Tuning a minibinder against the DjlA N-terminal domain-containing protein

The target is the co-chaperone DjlA N-terminal domain-containing protein.

Target sequence: MLGIFKKKTRRASAEIKKFEKRDLAQAVINAAYLVAYADGECEASEKAKIEQVLRNQPTLSAFTSEINAISATIIGQLDTNFKIGRRAALREIEDVKHDTREAEDVLDVAVAIAEADGEIEPEERKVLEEIAGVLGLRLENHL

Starting binder sequence: PSPDERRQALIREYERVLAINLDLLPRITRLLARYPTNPIVVATFNEVKELIRGVTAEIRRLRAQ

The predicted pose of the binder on its target:
């Protein structure tokens, strides 16, 4: 009896942890592309740079094989209708608000994306403020 | 160790398993709200509920001995 309960508990815990890490990966990837699309569109060369940055994120190390699929979903949404894609991205980002440490990780990655080519542009700053807002964070604490 | 000591040790093991599942329940409940039709999430939610019921029943049975 006890051994069966222990085995099932370990299995349930492992499945739950997998999905919790997936929610964080979704938030990080959506935040990165939302910043990249700050002016309403994103060049193919910038998409390639973002993909490379995402592959190097320790947060995403368990999801290397899924980065392309998650990226393609948010890219497709933003390309089809920027306002709808932006709303979808902010919903994915907001899903990690319940965990302050995860929320801070998401915002820190978004800031790093915006800073990658130098100073943060005004349209990128506006996107970062939206991200911080849905996460319940203050952007100035992460700059 | 005496039969009573073995029984108390077993109760403590079940209590540890119960505590783990009581922590898992709100976490899987949040995931179910986000992934309501995902078969793994649905099955895991039901499994955590069944574990809490089953472990609680075993603790109750051992304490009544």
């Amino acid at each position: 009896m006890l051994g069966i309960f222990k085995k099932k508990t370990r299995r349930a815990s492992a499945e739950i942890k997998k999905f919790e890490k997936r929610d964080l990966a979704q938030a990080v990837i959506n935040a990165a592309y939302l910043v990249a699309y700050a002016d309403g569109e994103c060049e193919a060369s910038e998409k390639a740079k973002i993909e490379q940055v995402l592959r190097n994120q320790p947060t995403l190390s368990a999801f290397t094989s899924e980065i392309n699929a998650i990226s393609a979903t948010i890219i497709g949404q933003l390309d089809t209708n920027f306002k709808i894609g932006r709303r979808a991205a902010l919903r994915e980002i907001e899903d990690v608000k319940h965990d302050t440490r995860e929320a801070e990780d998401v915002l820190d990655v978004a800031v790093a994306i915006a800073e990658a080519d130098g100073e943060i542009e005004p349209e990128e700053r506006k996107v970062l403020e939206e991200i911080a807002g849905v996460l319940g964070l203050r952007l100035e604490n992460h700059l | 160790p005496s039969p009573d000591e073995r029984r108390q040790a077993l109760i403590r093991e079940y209590e540890r398993v119960l505590a783990i599942n009581l922590d898992l329940l709100p976490r899987i409940t949040r995931l179910l709200a986000r992934y309501p039709t995902n078969p793994i999430v649905v099955a895991t939610f039901n499994e955590v509920k069944e574990l809490i019921r089953g472990v609680t029943a075993e603790i109750r049975r051992l304490r009544a001995q």

All structures and mutation effects described here come from computational prediction, not measurement.

What does V55I do where the binder's Val55 rests against the target's Phe5? The mutant ranks level with the parent sequence and is not kept. Isoleucine meets the same ring, and its extra carbon seems to add little.

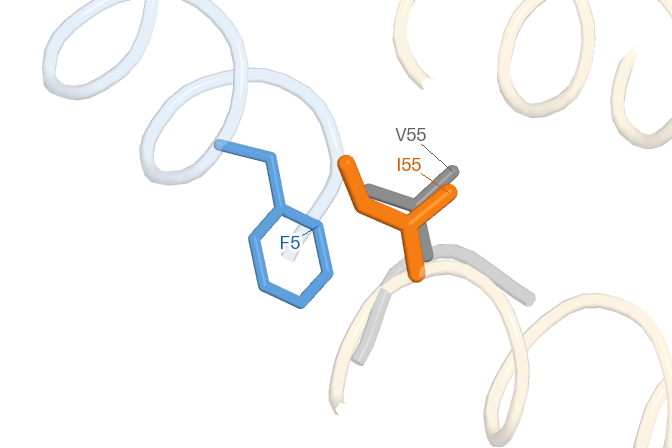
V55I beside Phe5, with the old side chain in gray, the new one in orange and target residues in blue. Here and below, any dashes link polar atoms that lie close in one sampled model; the text follows the consensus of the predictions, so the two can differ.

How about I20L/I28V, at isoleucines touching the target's Thr9 and Ile16, respectively? The ranking hardly moves, so the parent sequence stays. Both replacements keep their partners, suggesting some tolerance for similar hydrophobic side chains.

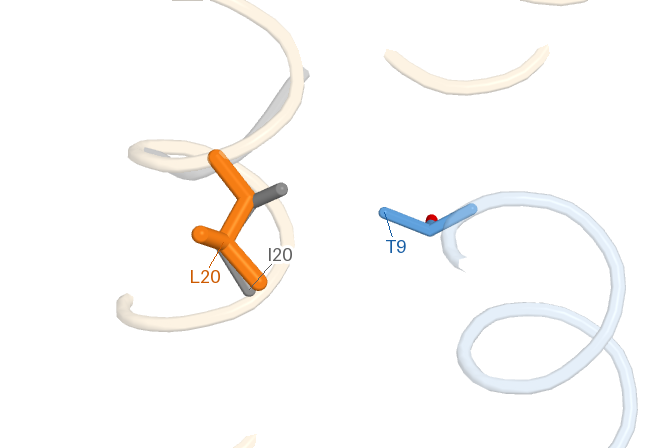
I20L next to the target's Thr9.

What happens with L31N/E47W/V55W? On the target, Ile16 and Phe19 meet the leucine, Lys8 and Arg11 the glutamate, and Phe5 the valine. This mutant scores far below the parent sequence and is dropped. It has no reliable predicted pose, so contacts cannot tell us whether the polar asparagine or the bulky tryptophans are responsible.

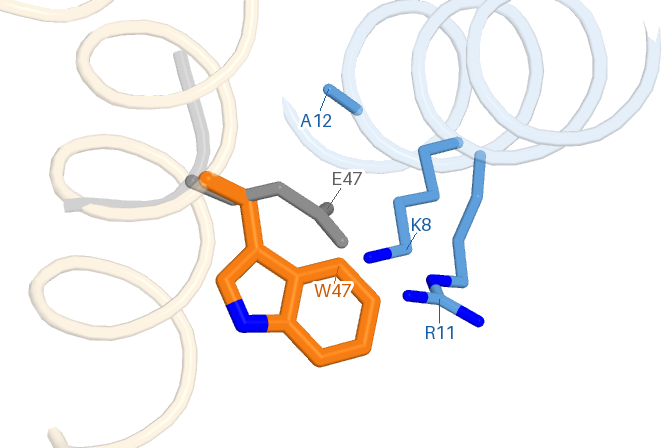
E47W near the target's Lys8, Arg11 and Ala12, with the mutant overlaid on the parent's pose.

What about L31H/R34K, which changes that same leucine and an arginine salt-bridged to the target's Asp23, Glu92 and Asp95? It ranks higher and becomes the parent sequence. The histidine gives up the target's Ile16 but touches Phe19 and Glu20 and hydrogen-bonds to Asp23, while the lysine keeps the salt bridges. Both plausibly suit this acidic patch, though neither can take sole credit.

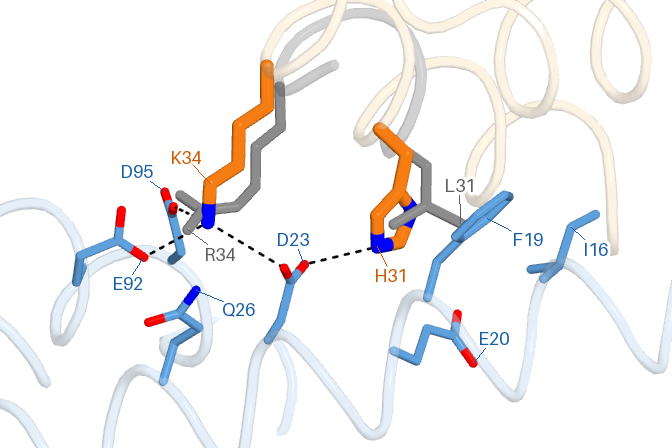
L31H/R34K among the target's Phe19, Glu20, Asp23, Glu92 and Asp95.

How does L24G/R27W/Y35R fare? The binder's Leu24 lies against the target's Ala12, Ser13 and Ile16, its Arg27 meets the target's Ile16 and Glu20, and its Tyr35 grazes the target's Asp23. The mutant underperforms badly in silico and is discarded. Glycine leaves almost no contact, tryptophan cannot form the salt bridge to Glu20, and the new arginine only brushes the target's Phe19. Lost packing, lost charge pairing and a less stable helix could all contribute.

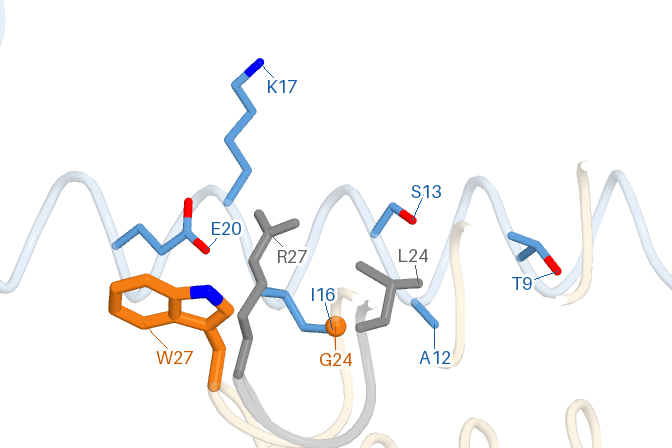
L24G and R27W facing the target's Ala12, Ser13, Ile16 and Glu20.

What follows from R30V/Y35N? The binder's Arg30 pairs with the target's Glu20 and hydrogen-bonds to its His98, while the tyrosine still just reaches Asp23. This mutant is predicted to bind much more weakly and is set aside. Neither replacement holds a lasting contact, probably because both are too short.

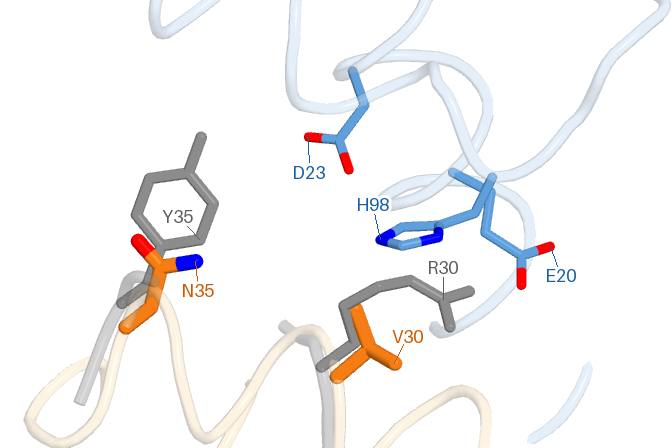
R30V/Y35N with the target's Glu20, Asp23 and His98.

And Y35R alone, replacing that lightly engaged tyrosine in the loop between the binder's helices? It outperforms the parent sequence in silico and is carried forward. Arg35 lies against the target's Phe19 and forms a salt bridge with its Asp23, apparently outweighing repulsion from the target's nearby Arg22. The earlier drop with L24G/R27W/Y35R therefore probably stems from its other mutations.

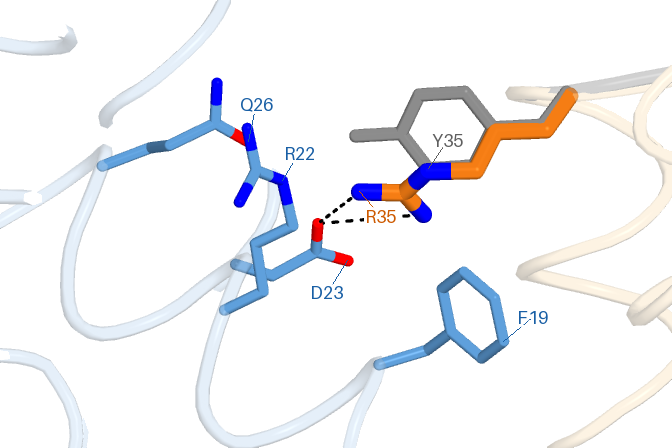
Y35R beside the target's Phe19, Arg22 and Asp23.

Does E47L matter, given the glutamate's salt bridge from the second helix to the target's Arg11? The result is essentially a tie, and the mutation is not adopted. Leucine leans on the target's Lys8 instead, perhaps an even trade of charge pairing for nonpolar contact.

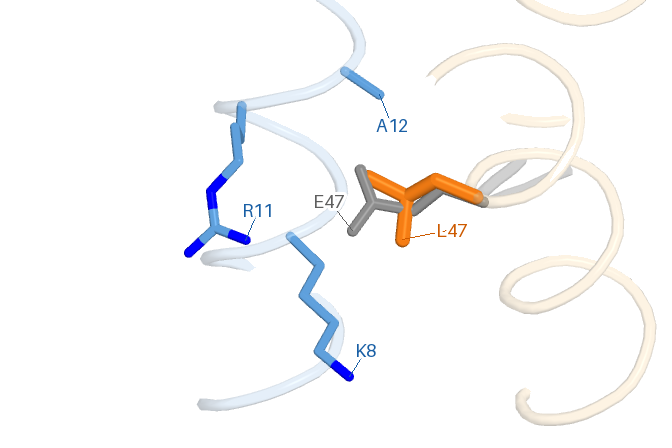
E47L near the target's Lys8, Arg11 and Ala12.

What does R27K change, where arginine touches the target's Ile16 and pairs with its Glu20? The mutant scores about the same, and Arg27 stays. Lysine keeps the Ile16 contact without the salt bridge, so that bridge appears dispensable.

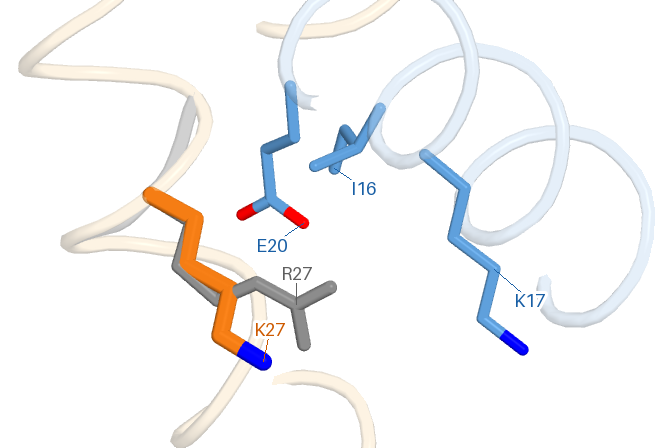
R27K opposite the target's Ile16, Lys17 and Glu20.

Where does R30H/E47V land, replacing the partners of the target's His98 and Arg11? It ranks lower and is not kept. Histidine only skims the target's Asp23 and Asp95, and valine scarcely reaches its Lys8. Both original interactions are gone, and either loss might count.

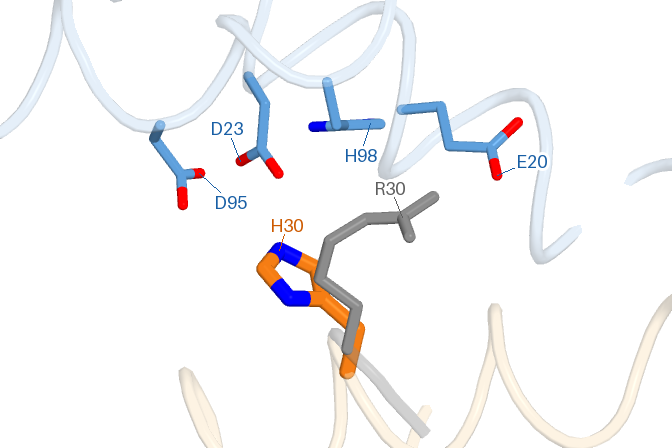
R30H with the target's Glu20, Asp23, Asp95 and His98.

What if R30A alone replaces the arginine bonded to the target's His98? The mutant is expected to be a far weaker binder, so the parent sequence stands. Alanine makes no stable contact, and the binder's Arg35 also slips off the target's Phe19. This isolates Arg30 as important, likely for a reach to His98 that valine and histidine also lack.

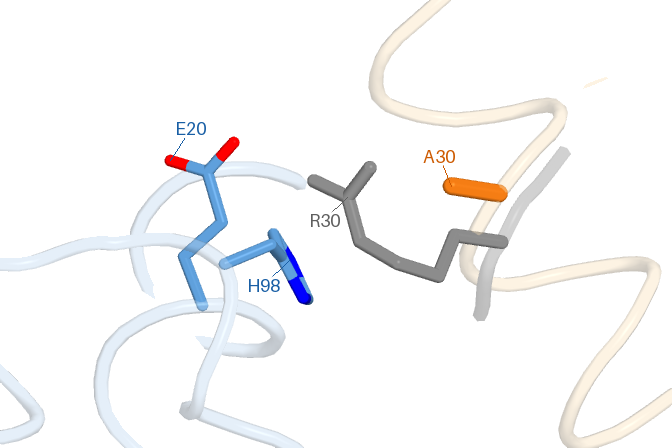
R30A near the target's Glu20 and His98.

How does E13L/N38R compare? The glutamate touches the target's Leu2 and pairs with its Lys6, and the loop asparagine rests on its Phe19. The mutant scores below the parent sequence and is dropped. Leucine retains only the Leu2 contact and arginine finds no consistent partner, so either site could explain the decline.

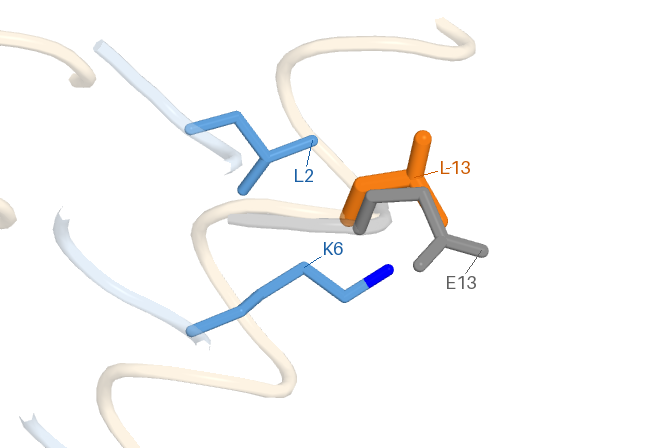
E13L beside the target's Leu2 and Lys6.

What comes of R35K/E47L, where arginine engages the target's Phe19 and Asp23 and glutamate its Arg11? It underperforms in silico and is left behind. Lysine loses hold of the target, while leucine meets the target's Lys8 and Ala12. Since E47L alone is neutral, R35K is the likely cause, perhaps because this position needs arginine's longer reach and flat, charged tip.

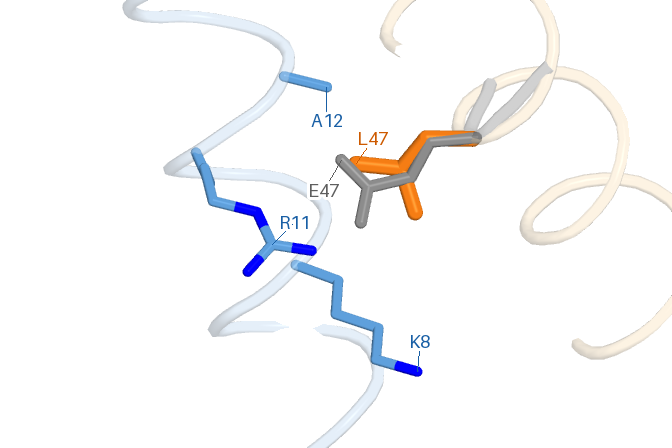
E47L, as part of R35K/E47L, with the target's Lys8, Arg11 and Ala12.

What about R16A/H31L/E47L? The binder's Arg16 has no regular target partner, its His31 meets the target's Phe19, Glu20 and Asp23, and its Glu47 pairs with the target's Arg11. This mutant is predicted to bind more tightly and becomes the parent sequence. Ala16 stays out of contact, the restored Leu31 trades the Asp23 hydrogen bond for the target's Ile16, and Leu47 touches the target's Lys8. Better hydrophobic packing and alanine's preference for helices may both help, but their shares cannot be separated.

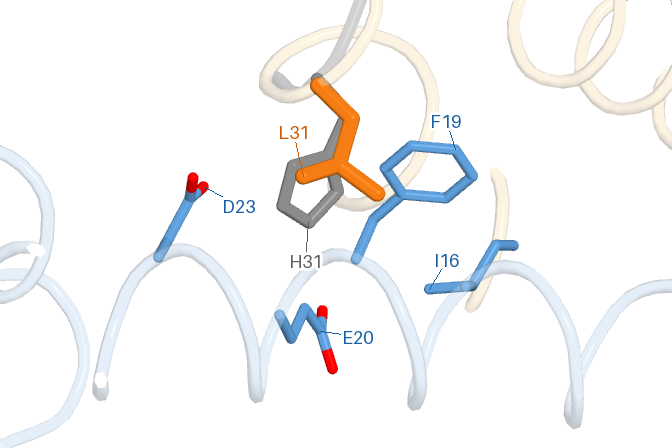
H31L among the target's Ile16, Phe19, Glu20 and Asp23.

How does K34H/G54T do, with the lysine bridging to the target's Asp23, Glu92 and Asp95 and the glycine just brushing its Phe5? It ranks lower and is not adopted. Threonine gains fuller contact with Phe5, but histidine holds only Asp95, where it forms a hydrogen bond. A shorter, mostly neutral side chain probably serves this acidic cluster less well.

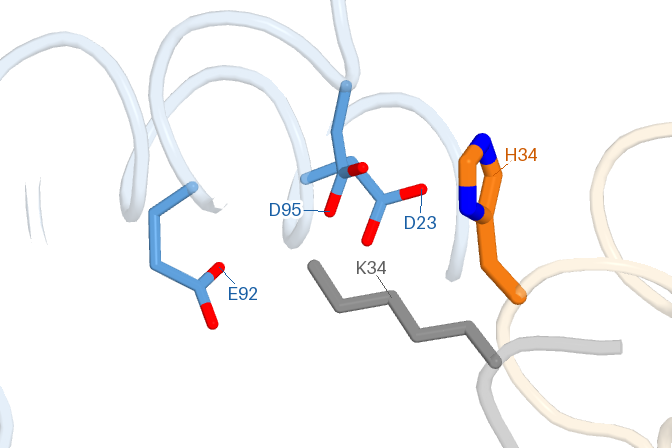
K34H facing the target's Asp23, Glu92 and Asp95.

What does Y14F/K34N bring? Besides that same lysine, it changes a tyrosine that touches the target's Leu2 and Phe5 and hydrogen-bonds to the Leu2 backbone. The mutant is expected to be a weaker binder and is rejected. Phenylalanine preserves the packing without the hydrogen bond, and asparagine hardly reaches the target's Asp95. The missing bond or the missing salt bridges could be responsible.

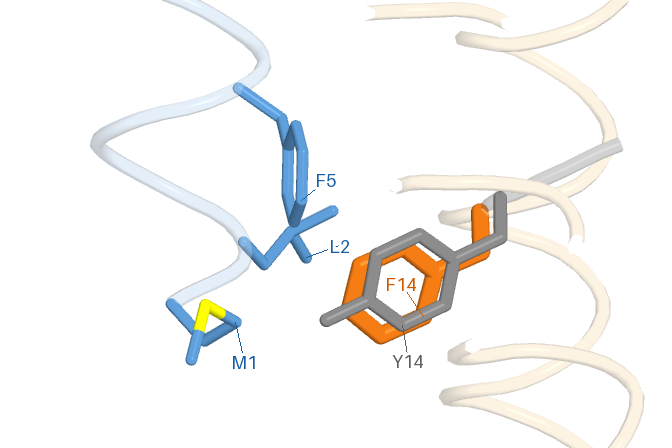
Y14F near the target's Met1, Leu2 and Phe5.

And Y14R, at the same tyrosine against the target's Leu2 and Phe5? It scores on a par with the parent sequence, which is retained. Arginine keeps the Leu2 contact but loses Phe5 and the hydrogen bond, and the binder's Glu13 lets go of the target's Lys6. This tolerance points toward K34N as the cost in the previous mutant.

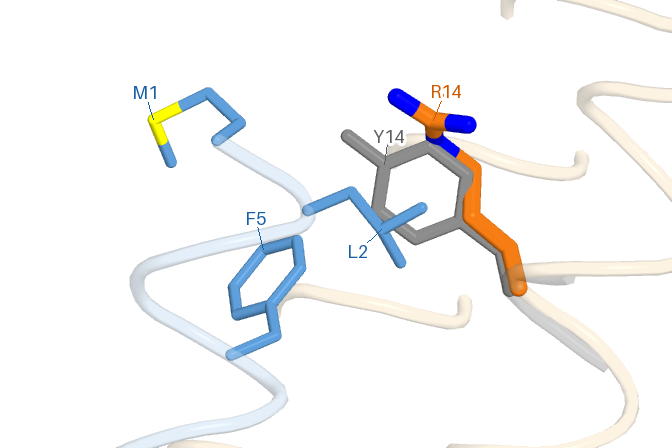
Y14R near the target's Met1, Leu2 and Phe5.

The best design overall carries R16A/R34K/Y35R/E47L and ranks far above the start, with a confidently predicted interface.

Final binder sequence: PSPDERRQALIREYEAVLAINLDLLPRITRLLAKRPTNPIVVATFNLVKELIRGVTAEIRRLRAQ

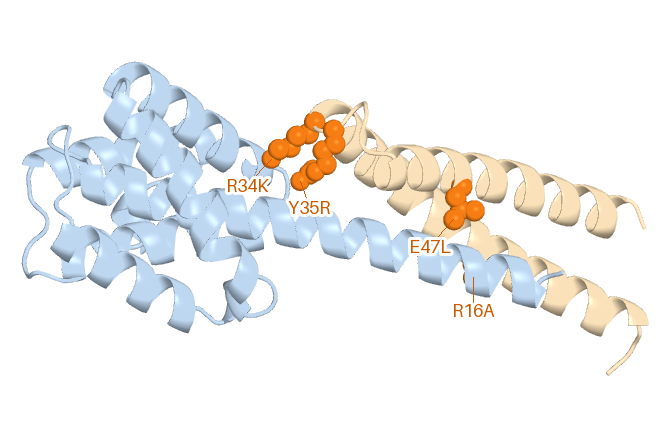
The final complex, with the target in pale blue, the binder in pale orange and side chains that differ from the start as orange spheres.

The predictions favor a binder with long, positively charged side chains at the end of its first helix and in the adjoining loop. Arg30 reaches the target's His98 and Glu20, Lys34 sits among the target's Asp23, Glu92 and Asp95, and Arg35 spans the target's Phe19 and Asp23. The two arginines have the firmest support, since single mutations isolate them.

Alongside these charges, the modelled binder offers a hydrophobic face. Its Leu24, Ile28 and Leu31 surround the target's Ile16, its Ile40 and Val41 cover the target's Phe19, and its Val17, Leu51 and Val55 meet the target's Phe5. Conservative swaps at binder positions 20, 27, 28 and 55 make little difference, as does arginine at 14 or leucine alone at 47. The predictions argue against short or neutral residues at 30 and 34 and against lysine at 35. More tentatively, they also disfavor glycine, asparagine or bulky tryptophan in place of the hydrophobic contacts at 24, 31 and 55, respectively.